# Side-chain replacements in a nanobody designed against FlbD

The target was the bacterial flagellar protein FlbD.

Target sequence: MIKLKRINGTEFLLNPDMIMQVEARPDTVITLSDETKYVVADSVDEVYDKIVQFRADILTRYRKDYKNNIAKE

Starting nanobody, numbered sequentially along the chain: QVQLVETGGGSVQAGDSLTLSCAASERTSRLLSVGWYRQVPGKEREPVAALIVSKDKTNYADSVEGRFTISRDNAKNTMYLRMSSLKPEDTAVYYCAAIFRDSSGRLYPYWGQGTQVTVSS

Computed backbone of the complex, before any changes:
């Protein structure tokens, strides 16, 4: 899940696997696979960074856990 | 709209090689990142490899490092996972996931449908 902020300032969690499109109009509009749309305060670049970090966090977390298991366990 | 199509899966023997392909249907969008994931039924999807284009950086899961290679063909907008020295534990459905950006700055974070790889001992 990635954390996003609505225009009104409230936060919510979204599964980035459901995202089909992100565009600025001029606020950021996220369109999901079921055609649901969210208007968010995050910029398109911020949404991209959050998606990449979510995917990279899985790889980073796996490597960190492997090293910790060898050294600490 | 951009769609990802995986090909190259199949049934092979331990020690064999396979190359998976992930082709994007649209050619005007710029690839920002691509990753390969795999899932065994009843288990969590796990990362296998990633390529972040802007940093020219590749990452691999420890279980596949030295055996698998992620790459792409810029001319064909196609991404690859070359798998060598395959083991029965590599048996899974393999998914590609990619993030594209078009000339308008829109992002398209897509997943493929998956391709089965089965490795027999």
């Amino acid at each position: 899940m990635i954390k996003l902020k609505r225009i009104n300032g409230t936060e919510f969690l979204l599964n980035p696997d459901m995202i089909m499109q992100v565009e600025a109009r001029p606020d950021t509009v996220i369109t999901l696979s079921d055609e649901t749309k969210y208007v968010v305060a995050d910029s398109v670049d911020e949404v991209y960074d959050k998606i990449v970090q979510f995917r990279a966090d899985i790889l980073t977390r796996y490597r960190k856990d492997y090293k910790n298991n060898i050294a600490k366990e | 709209q951009v769609q990802l199509v995986e090909t190259g899966g199949g049934s092979v023997q331990a020690g064999d090689s396979l190359t998976l392909s992930c082709a994007a249907s649209e050619r005007t969008s710029r690839l920002l990142s691509v990753g390969w994931y795999r899932q065994v039924p009843g288990k969590e999807r796990e990362p296998v490899a990633a390529l972040i284009v802007s940093k020219d950086k590749t990452n691999y899961a420890d279980s596949v490092e030295g055996r698998f290679t992620i790459s792409r063909d810029n001319a064909k907008n196609t991404m690859y996972l070359r798998m060598s020295s395959l083991k029965p534990e590599d048996t899974a459905v393999y998914y590609c996931a990619a993030i594209f950006r078009d000339s308008s700055g829109r992002l398209y974070p897509y997943w493929g449908q998956g391709t089965q790889v089965t490795v027999s001992s």

All structures and binding outcomes described here were computed predictions, and none was measured experimentally.

## Arg106His and Tyr108Leu

The predicted effect of Arg106His with Tyr108Leu was to reduce binding relative to the parent sequence (the best design so far, here the starting nanobody). In the parent's CDR3 loop, Arg106 formed a salt bridge with target Glu23, and Tyr108 lay against target Gln21. The variant could not be placed reliably and was dropped. Histidine is mostly neutral, so lost charge pairing may have contributed.

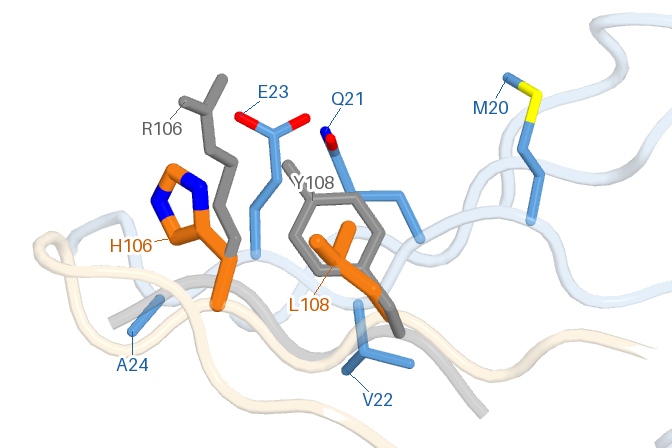
Arg106His and Tyr108Leu near target Gln21 and Glu23, with old side chains gray, new ones orange and target residues blue. Dashes in these pictures mark polar contacts in a single prediction; a bond that most other predictions lack is treated as absent in the text.

## Leu107Arg and Tyr110Phe

Against the parent sequence, Leu107Arg with Tyr110Phe was predicted to leave the nanobody a far poorer binder. Leu107 in CDR3 had shared a backbone hydrogen bond with target Val22 and nestled among target Val22, Val44 and Tyr48, whereas Tyr110 only grazed target Arg55. No dependable complex emerged, plausibly because a charged arginine suited that hydrophobic patch badly.

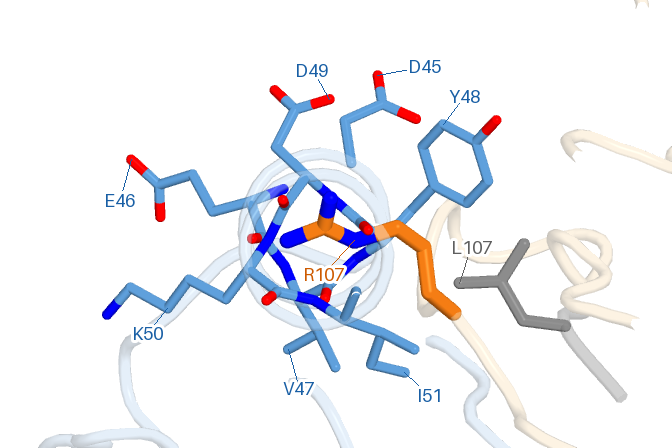
Leu107Arg, overlaid on the parent pose, with target Asp45, Tyr48 and Ile51.

## Arg101Lys and Arg106Glu

The sequence containing Arg101Lys and Arg106Glu was predicted to bind far more loosely. The two CDR3 arginines had paired with target Asp45 and Glu23, respectively. Lysine conserved the charge, but glutamate reversed it and may have been repelled by Glu23. The variant's placement was too uncertain to check this.

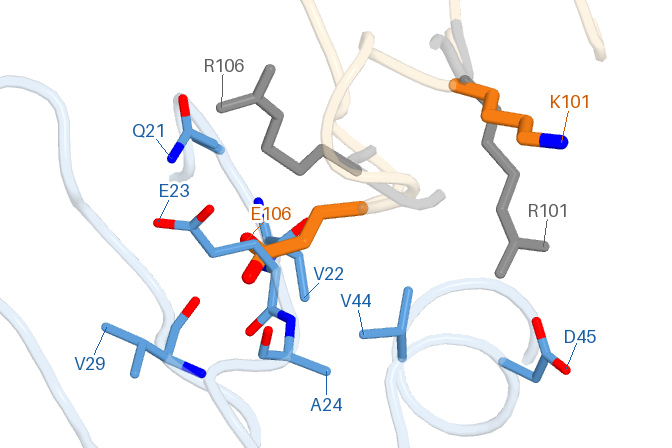
Arg101Lys and Arg106Glu, overlaid on the parent pose, with target Glu23 and Asp45.

## Leu107Ile and Tyr108Phe

Leu107Ile with Tyr108Phe did essentially nothing to predicted binding, and the parent sequence was retained. Ile107 kept the backbone bond and the contacts with target Val22, Val44 and Tyr48, while Phe108 still rested on target Gln21. The site apparently tolerated a leucine isomer and did not need the tyrosine hydroxyl.

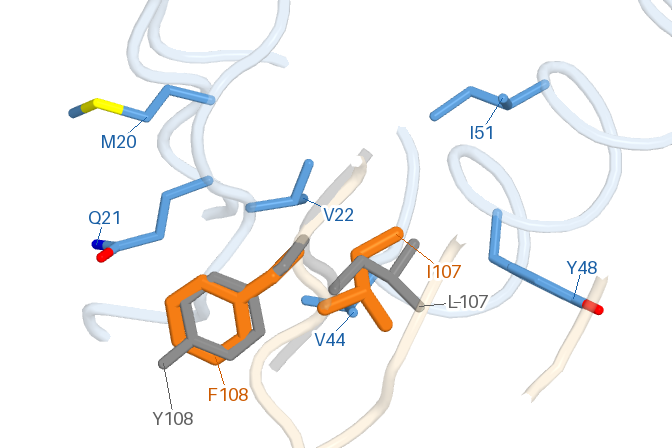
Leu107Ile and Tyr108Phe with target Gln21, Val22, Val44 and Tyr48.

## Leu107Ala and Pro109Asn

Leu107Ala with Pro109Asn was predicted to make a much poorer binder, with no well-defined bound position. Alanine removed most of the side chain that had filled the target's hydrophobic patch, and polar asparagine replaced a CDR3 proline that had leaned on target Ile19. Either change could have cost nonpolar packing.

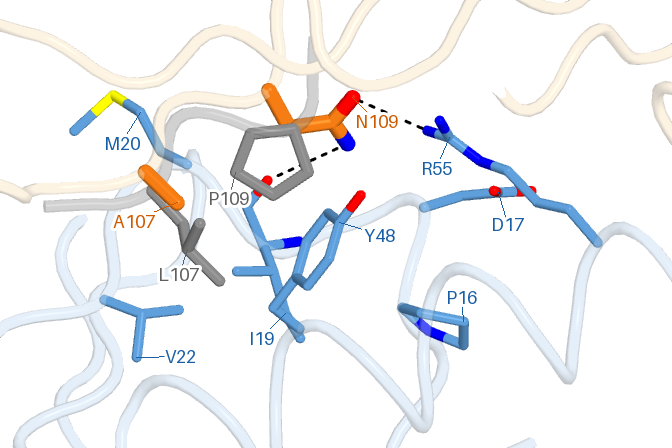
Leu107Ala and Pro109Asn with target Ile19, Val22 and Tyr48.

## Ile99Ala and Arg106Lys

The variant carrying Ile99Ala and Arg106Lys bound far more loosely in the prediction, and its contacts could not be assigned. Ile99 in CDR3 had touched Tyr48, Ile51 and Arg55 on a target helix, a surface that alanine was probably too small to cover. Lysine kept the positive charge at 106, although it may not have matched arginine's fit to target Glu23.

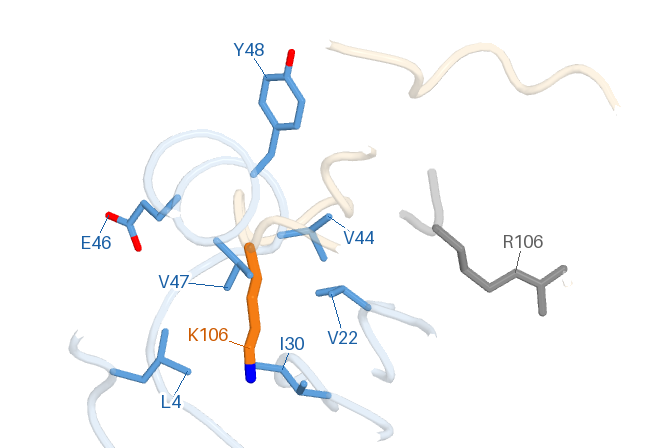
Arg106Lys, overlaid on the parent pose, with target Val22, Val44 and Glu46.

## Ile99Arg and Arg106Glu

Together, Ile99Arg and Arg106Glu sharply reduced predicted binding, and no trustworthy pose was found. One replacement put a positive charge where isoleucine had contacted target Arg55, and the other put a negative charge where arginine had met target Glu23. Repulsion was plausible at both sites.

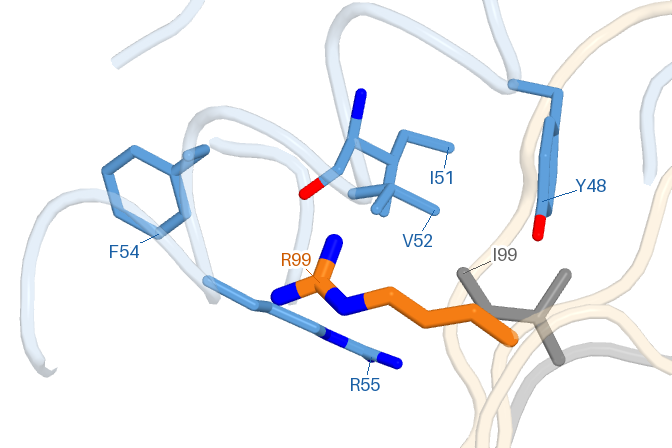
Ile99Arg, overlaid on the parent pose, with target Tyr48, Ile51 and Arg55.

## Asn59Ile and Pro109Ile

Asn59Ile with Pro109Ile was predicted to make a far better binder, which became the parent sequence. In CDR2, Asn59 had scarcely reached target Leu59, whereas Ile59 packed against target Ala56 and Leu59. Ile109 kept proline's contact with target Ile19 and added packing and a backbone hydrogen bond with target Met20.

Proline lacks a backbone NH, so its removal probably let CDR3 pair further along the target strand, although the two replacements were not tested separately. Elsewhere, binder Tyr37 gained a hydrogen bond to target Arg55, and binder Ile99 lost contact with target Ile51 and Arg55.

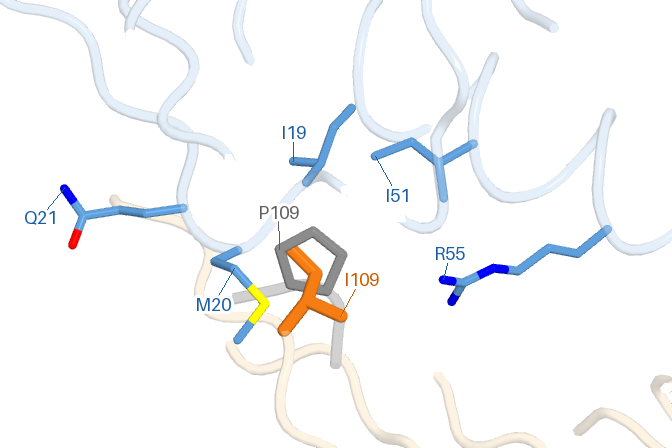
Pro109Ile with target Ile19, Met20 and Gln21.

## Gly105Arg and Ile109Tyr

The sequence containing Gly105Arg and Ile109Tyr was predicted to bind far more loosely than its new parent. Gly105 in CDR3 had only brushed target Val44, while Arg105 formed a salt bridge with target Asp45. Tyr109 preserved isoleucine's contacts and also reached target Ile51 and Arg55, hydrogen bonding to the latter. Binder Arg106 lost its packing against target Gln21, but the contacts did not explain so large a decline.

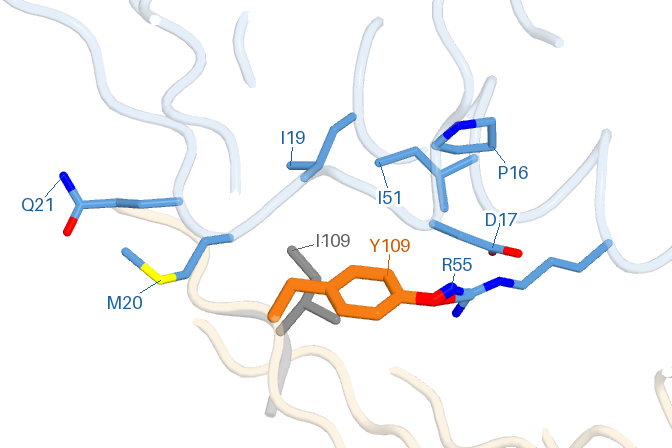
Ile109Tyr with target Ile19, Met20, Ile51 and Arg55.

## Arg106Lys and Leu107Gly

The computed effect of Arg106Lys with Leu107Gly was a large reduction in binding, with no reliable bound arrangement. Glycine left no side chain to meet target Val22, Val44 and Tyr48, and may have made the paired backbone more flexible. A contribution from lysine, replacing the partner of target Glu23, could not be excluded.

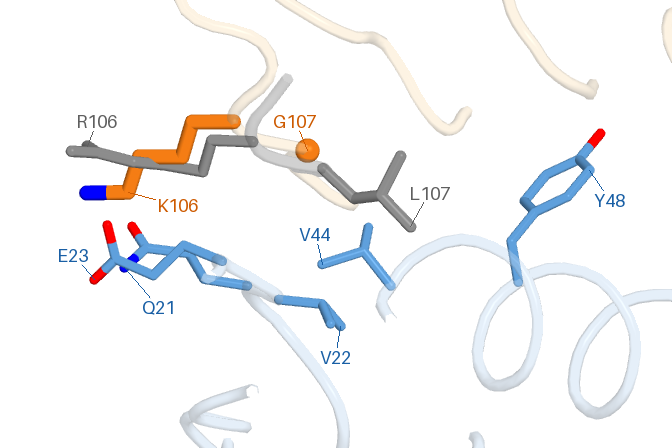
Arg106Lys and Leu107Gly, overlaid on the parent pose, with target Val22, Glu23, Val44 and Tyr48.

## Ile99Leu and Tyr108Ile

Against the parent sequence, Ile99Leu with Tyr108Ile was predicted to give a poorer binder. Leu99 maintained the contact with target Tyr48, but Ile108 gave up tyrosine's packing against target Gln21 and only skimmed target Met20. That loss may have outweighed a new hydrogen bond from binder Arg106 to Gln21.

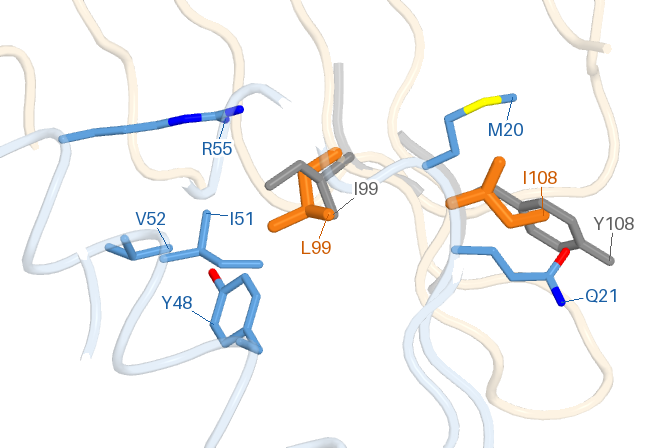
Ile99Leu and Tyr108Ile with target Met20, Gln21 and Tyr48.

## Ser33Asp and Tyr108Phe

The variant containing Ser33Asp and Tyr108Phe was predicted to bind more tightly and became the parent sequence. In CDR1, Ser33 had made only marginal contact with target Tyr48 and Val52. Asp33 packed against Tyr48 and formed a salt bridge with target Arg55, while Phe108 stayed on target Gln21.

Binder Ala50 also gained contact with Arg55, and binder Asp62 lost its salt bridge with target Arg63. The new charge pair was the likeliest source of the gain, though Ser33Asp was never tested alone.

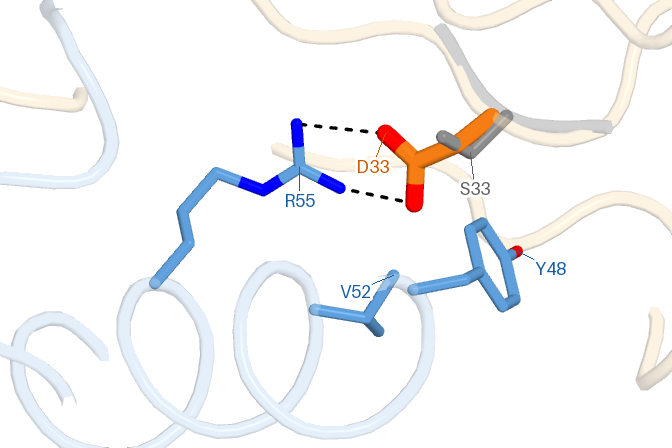
Ser33Asp with target Tyr48, Val52 and Arg55.

## Gly35Asp and Arg101Asn

Gly35Asp with Arg101Asn greatly reduced predicted binding. Asp35 in CDR1 formed a salt bridge with target Arg55, which glycine had hardly touched, but Asn101 lost the bridge to target Asp45 and found no stable partner. The Asp45 pairing may have mattered more, or Asp35 may have crowded negative charge near binder Asp33.

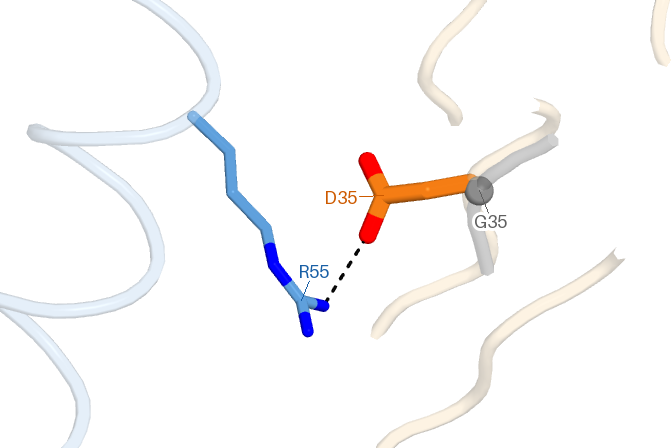
Gly35Asp with target Arg55.

## Leu32Phe and Ile99Phe

Leu32Phe with Ile99Phe was predicted to leave the nanobody a far poorer binder. Phe32 in CDR1 still touched target Tyr48 but lacked leucine's backbone hydrogen bond to it. Phe99 extended beyond Tyr48 to target Ile51, Val52 and Arg55. Meanwhile, binder Asp33 lost its bridge to Arg55, and binder Leu107 parted from target Val44. Despite new polar contacts with target Arg63, the rings appeared to displace more useful interactions than they added.

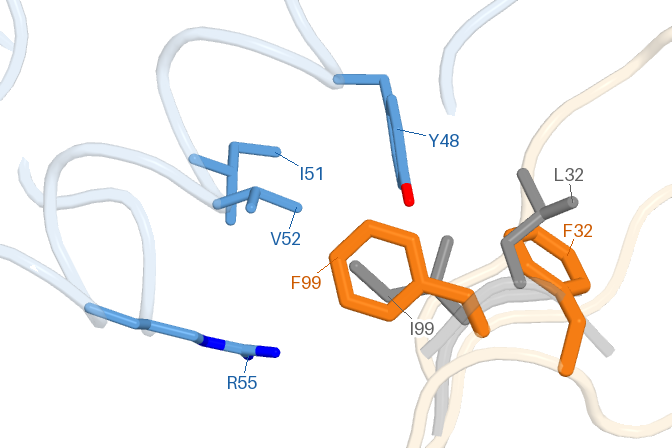
Leu32Phe and Ile99Phe with target Tyr48, Ile51, Val52 and Arg55.

## Leu32Val and Phe108Gln

The sequence containing Leu32Val and Phe108Gln bound more tightly in the prediction and was carried forward as the parent. Val32 kept both the packing and the backbone hydrogen bond with target Tyr48. Gln108 lay against target Gln21, as phenylalanine had, and added a hydrogen bond to it, while binder Arg106 regained contact with the same residue. An amide probably suited this polar neighbor, although the smaller valine may also have helped.

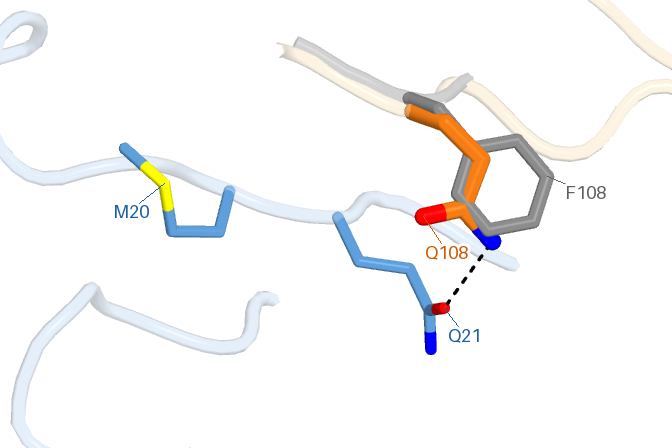
Phe108Gln with target Met20 and Gln21.

## Leu107Val and Ile109Met

The modelled effect of Leu107Val with Ile109Met was to reduce binding. Both backbone hydrogen bonds survived, but Val107 no longer packed against target Val22, and Met109 exchanged packing with target Met20 for target Ile51. Binder Gln108 also stopped packing against target Gln21. These changes suggested a looser side-chain fit along the strand.

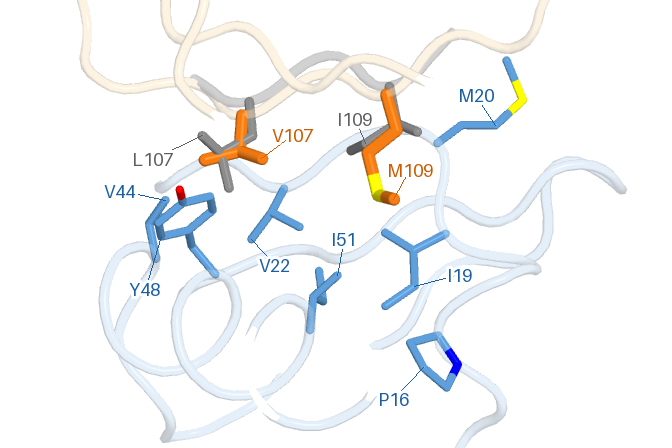
Leu107Val and Ile109Met with target Met20, Val22, Tyr48 and Ile51.

## Arg106Ile and Leu107Asp

Arg106Ile with Leu107Asp was predicted to yield a far poorer binder, whose position on the target remained unresolved. Isoleucine could not reproduce the salt bridge with target Glu23, and burying aspartate among target Val22, Val44 and Tyr48 would probably have carried a large desolvation cost.

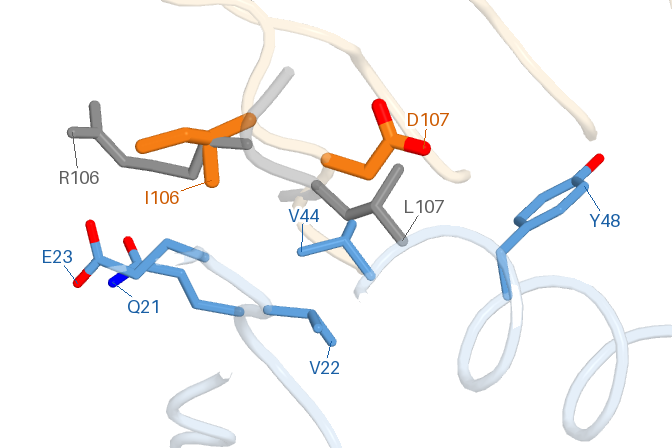
Arg106Ile and Leu107Asp, overlaid on the parent pose, with target Val22, Glu23, Val44 and Tyr48.

## Asp33Tyr and Ile99Phe

The variant carrying Asp33Tyr and Ile99Phe was predicted to bind far more loosely. Tyr33 rested on target Val52 and Arg55 but gave up the salt bridge. Phe99 again spread from target Tyr48 to Ile51 and Arg55, and binder Leu107 again lost target Val44. The recurrence suggested that a ring at 99 disturbed the seating of CDR3.

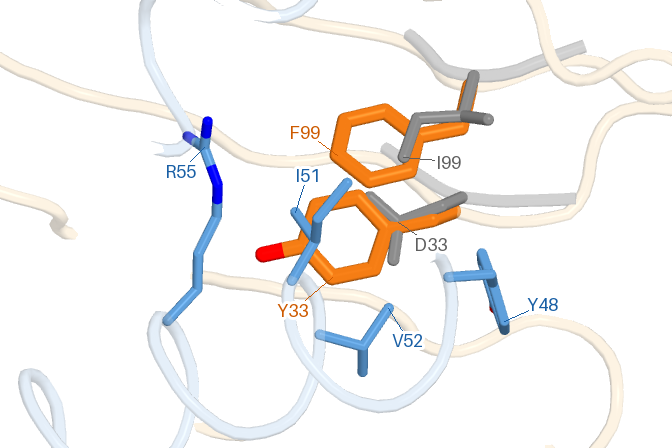
Asp33Tyr and Ile99Phe with target Tyr48, Ile51, Val52 and Arg55.

## Val32Trp and Ala50Gln

Val32Trp with Ala50Gln strongly reduced predicted binding. Trp32 contacted target Tyr48 without valine's backbone hydrogen bond, as Phe32 had. In CDR2, Gln50 kept alanine's contact with target Arg55, which gained contact with binder Tyr37 and lost it with binder Pro47. One or both larger side chains may have fitted poorly against the helix.

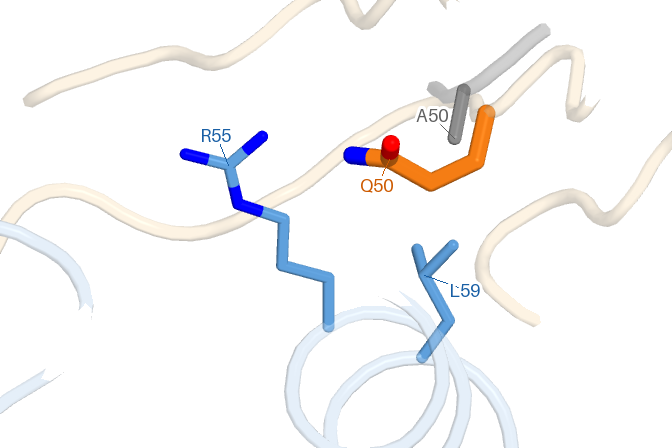
Ala50Gln with target Arg55 and Leu59.

## The final design and what FlbD favored

The best design was the variant that introduced Leu32Val and Phe108Gln. It differed from the starting nanobody by Leu32Val, Ser33Asp, Asn59Ile, Tyr108Gln and Pro109Ile, and was predicted to bind far better, with a confidently modelled interface.

Final sequence: QVQLVETGGGSVQAGDSLTLSCAASERTSRLVDVGWYRQVPGKEREPVAALIVSKDKTIYADSVEGRFTISRDNAKNTMYLRMSSLKPEDTAVYYCAAIFRDSSGRLQIYWGQGTQVTVSS

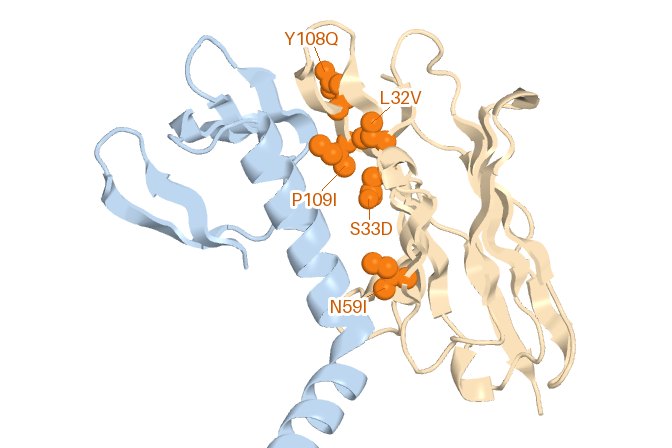
The final complex, with the target pale blue, the binder pale orange and side chains that differ from the start as orange spheres.

Because replacements came in pairs, preferences at single positions remained inferences. Along the target strand, the predictions favored backbone pairing of binder positions 107 and 109 with target Val22 and Met20. They preferred leucine or isoleucine at 107, isoleucine at 109, and a glutamine between them to hydrogen bond with target Gln21. Binder Arg101 and Arg106 supplied complementary charges for target Asp45 and Glu23.

Along the target helix, the predictions favored modest aliphatic side chains, with binder Val32 and Ile99 against target Tyr48 and binder Ile59 against target Ala56 and Leu59. Target Arg55 was best met by aspartate at binder position 33 and a small residue at 50. The unvaried framework completed the interface, with Pro47 on the helix, Asp62 and Glu65 paired with target Arg63, and Trp111 on target Asp17 and Met20.

The predictions disfavored variants with small or charged residues at binder positions 99 or 107, aromatic rings at 32, 33, 99 or 109, or any tested substitute for arginine at 101 or 106. Overall, they favored added contacts that left the existing backbone bonds, central salt bridges and hydrophobic fit intact.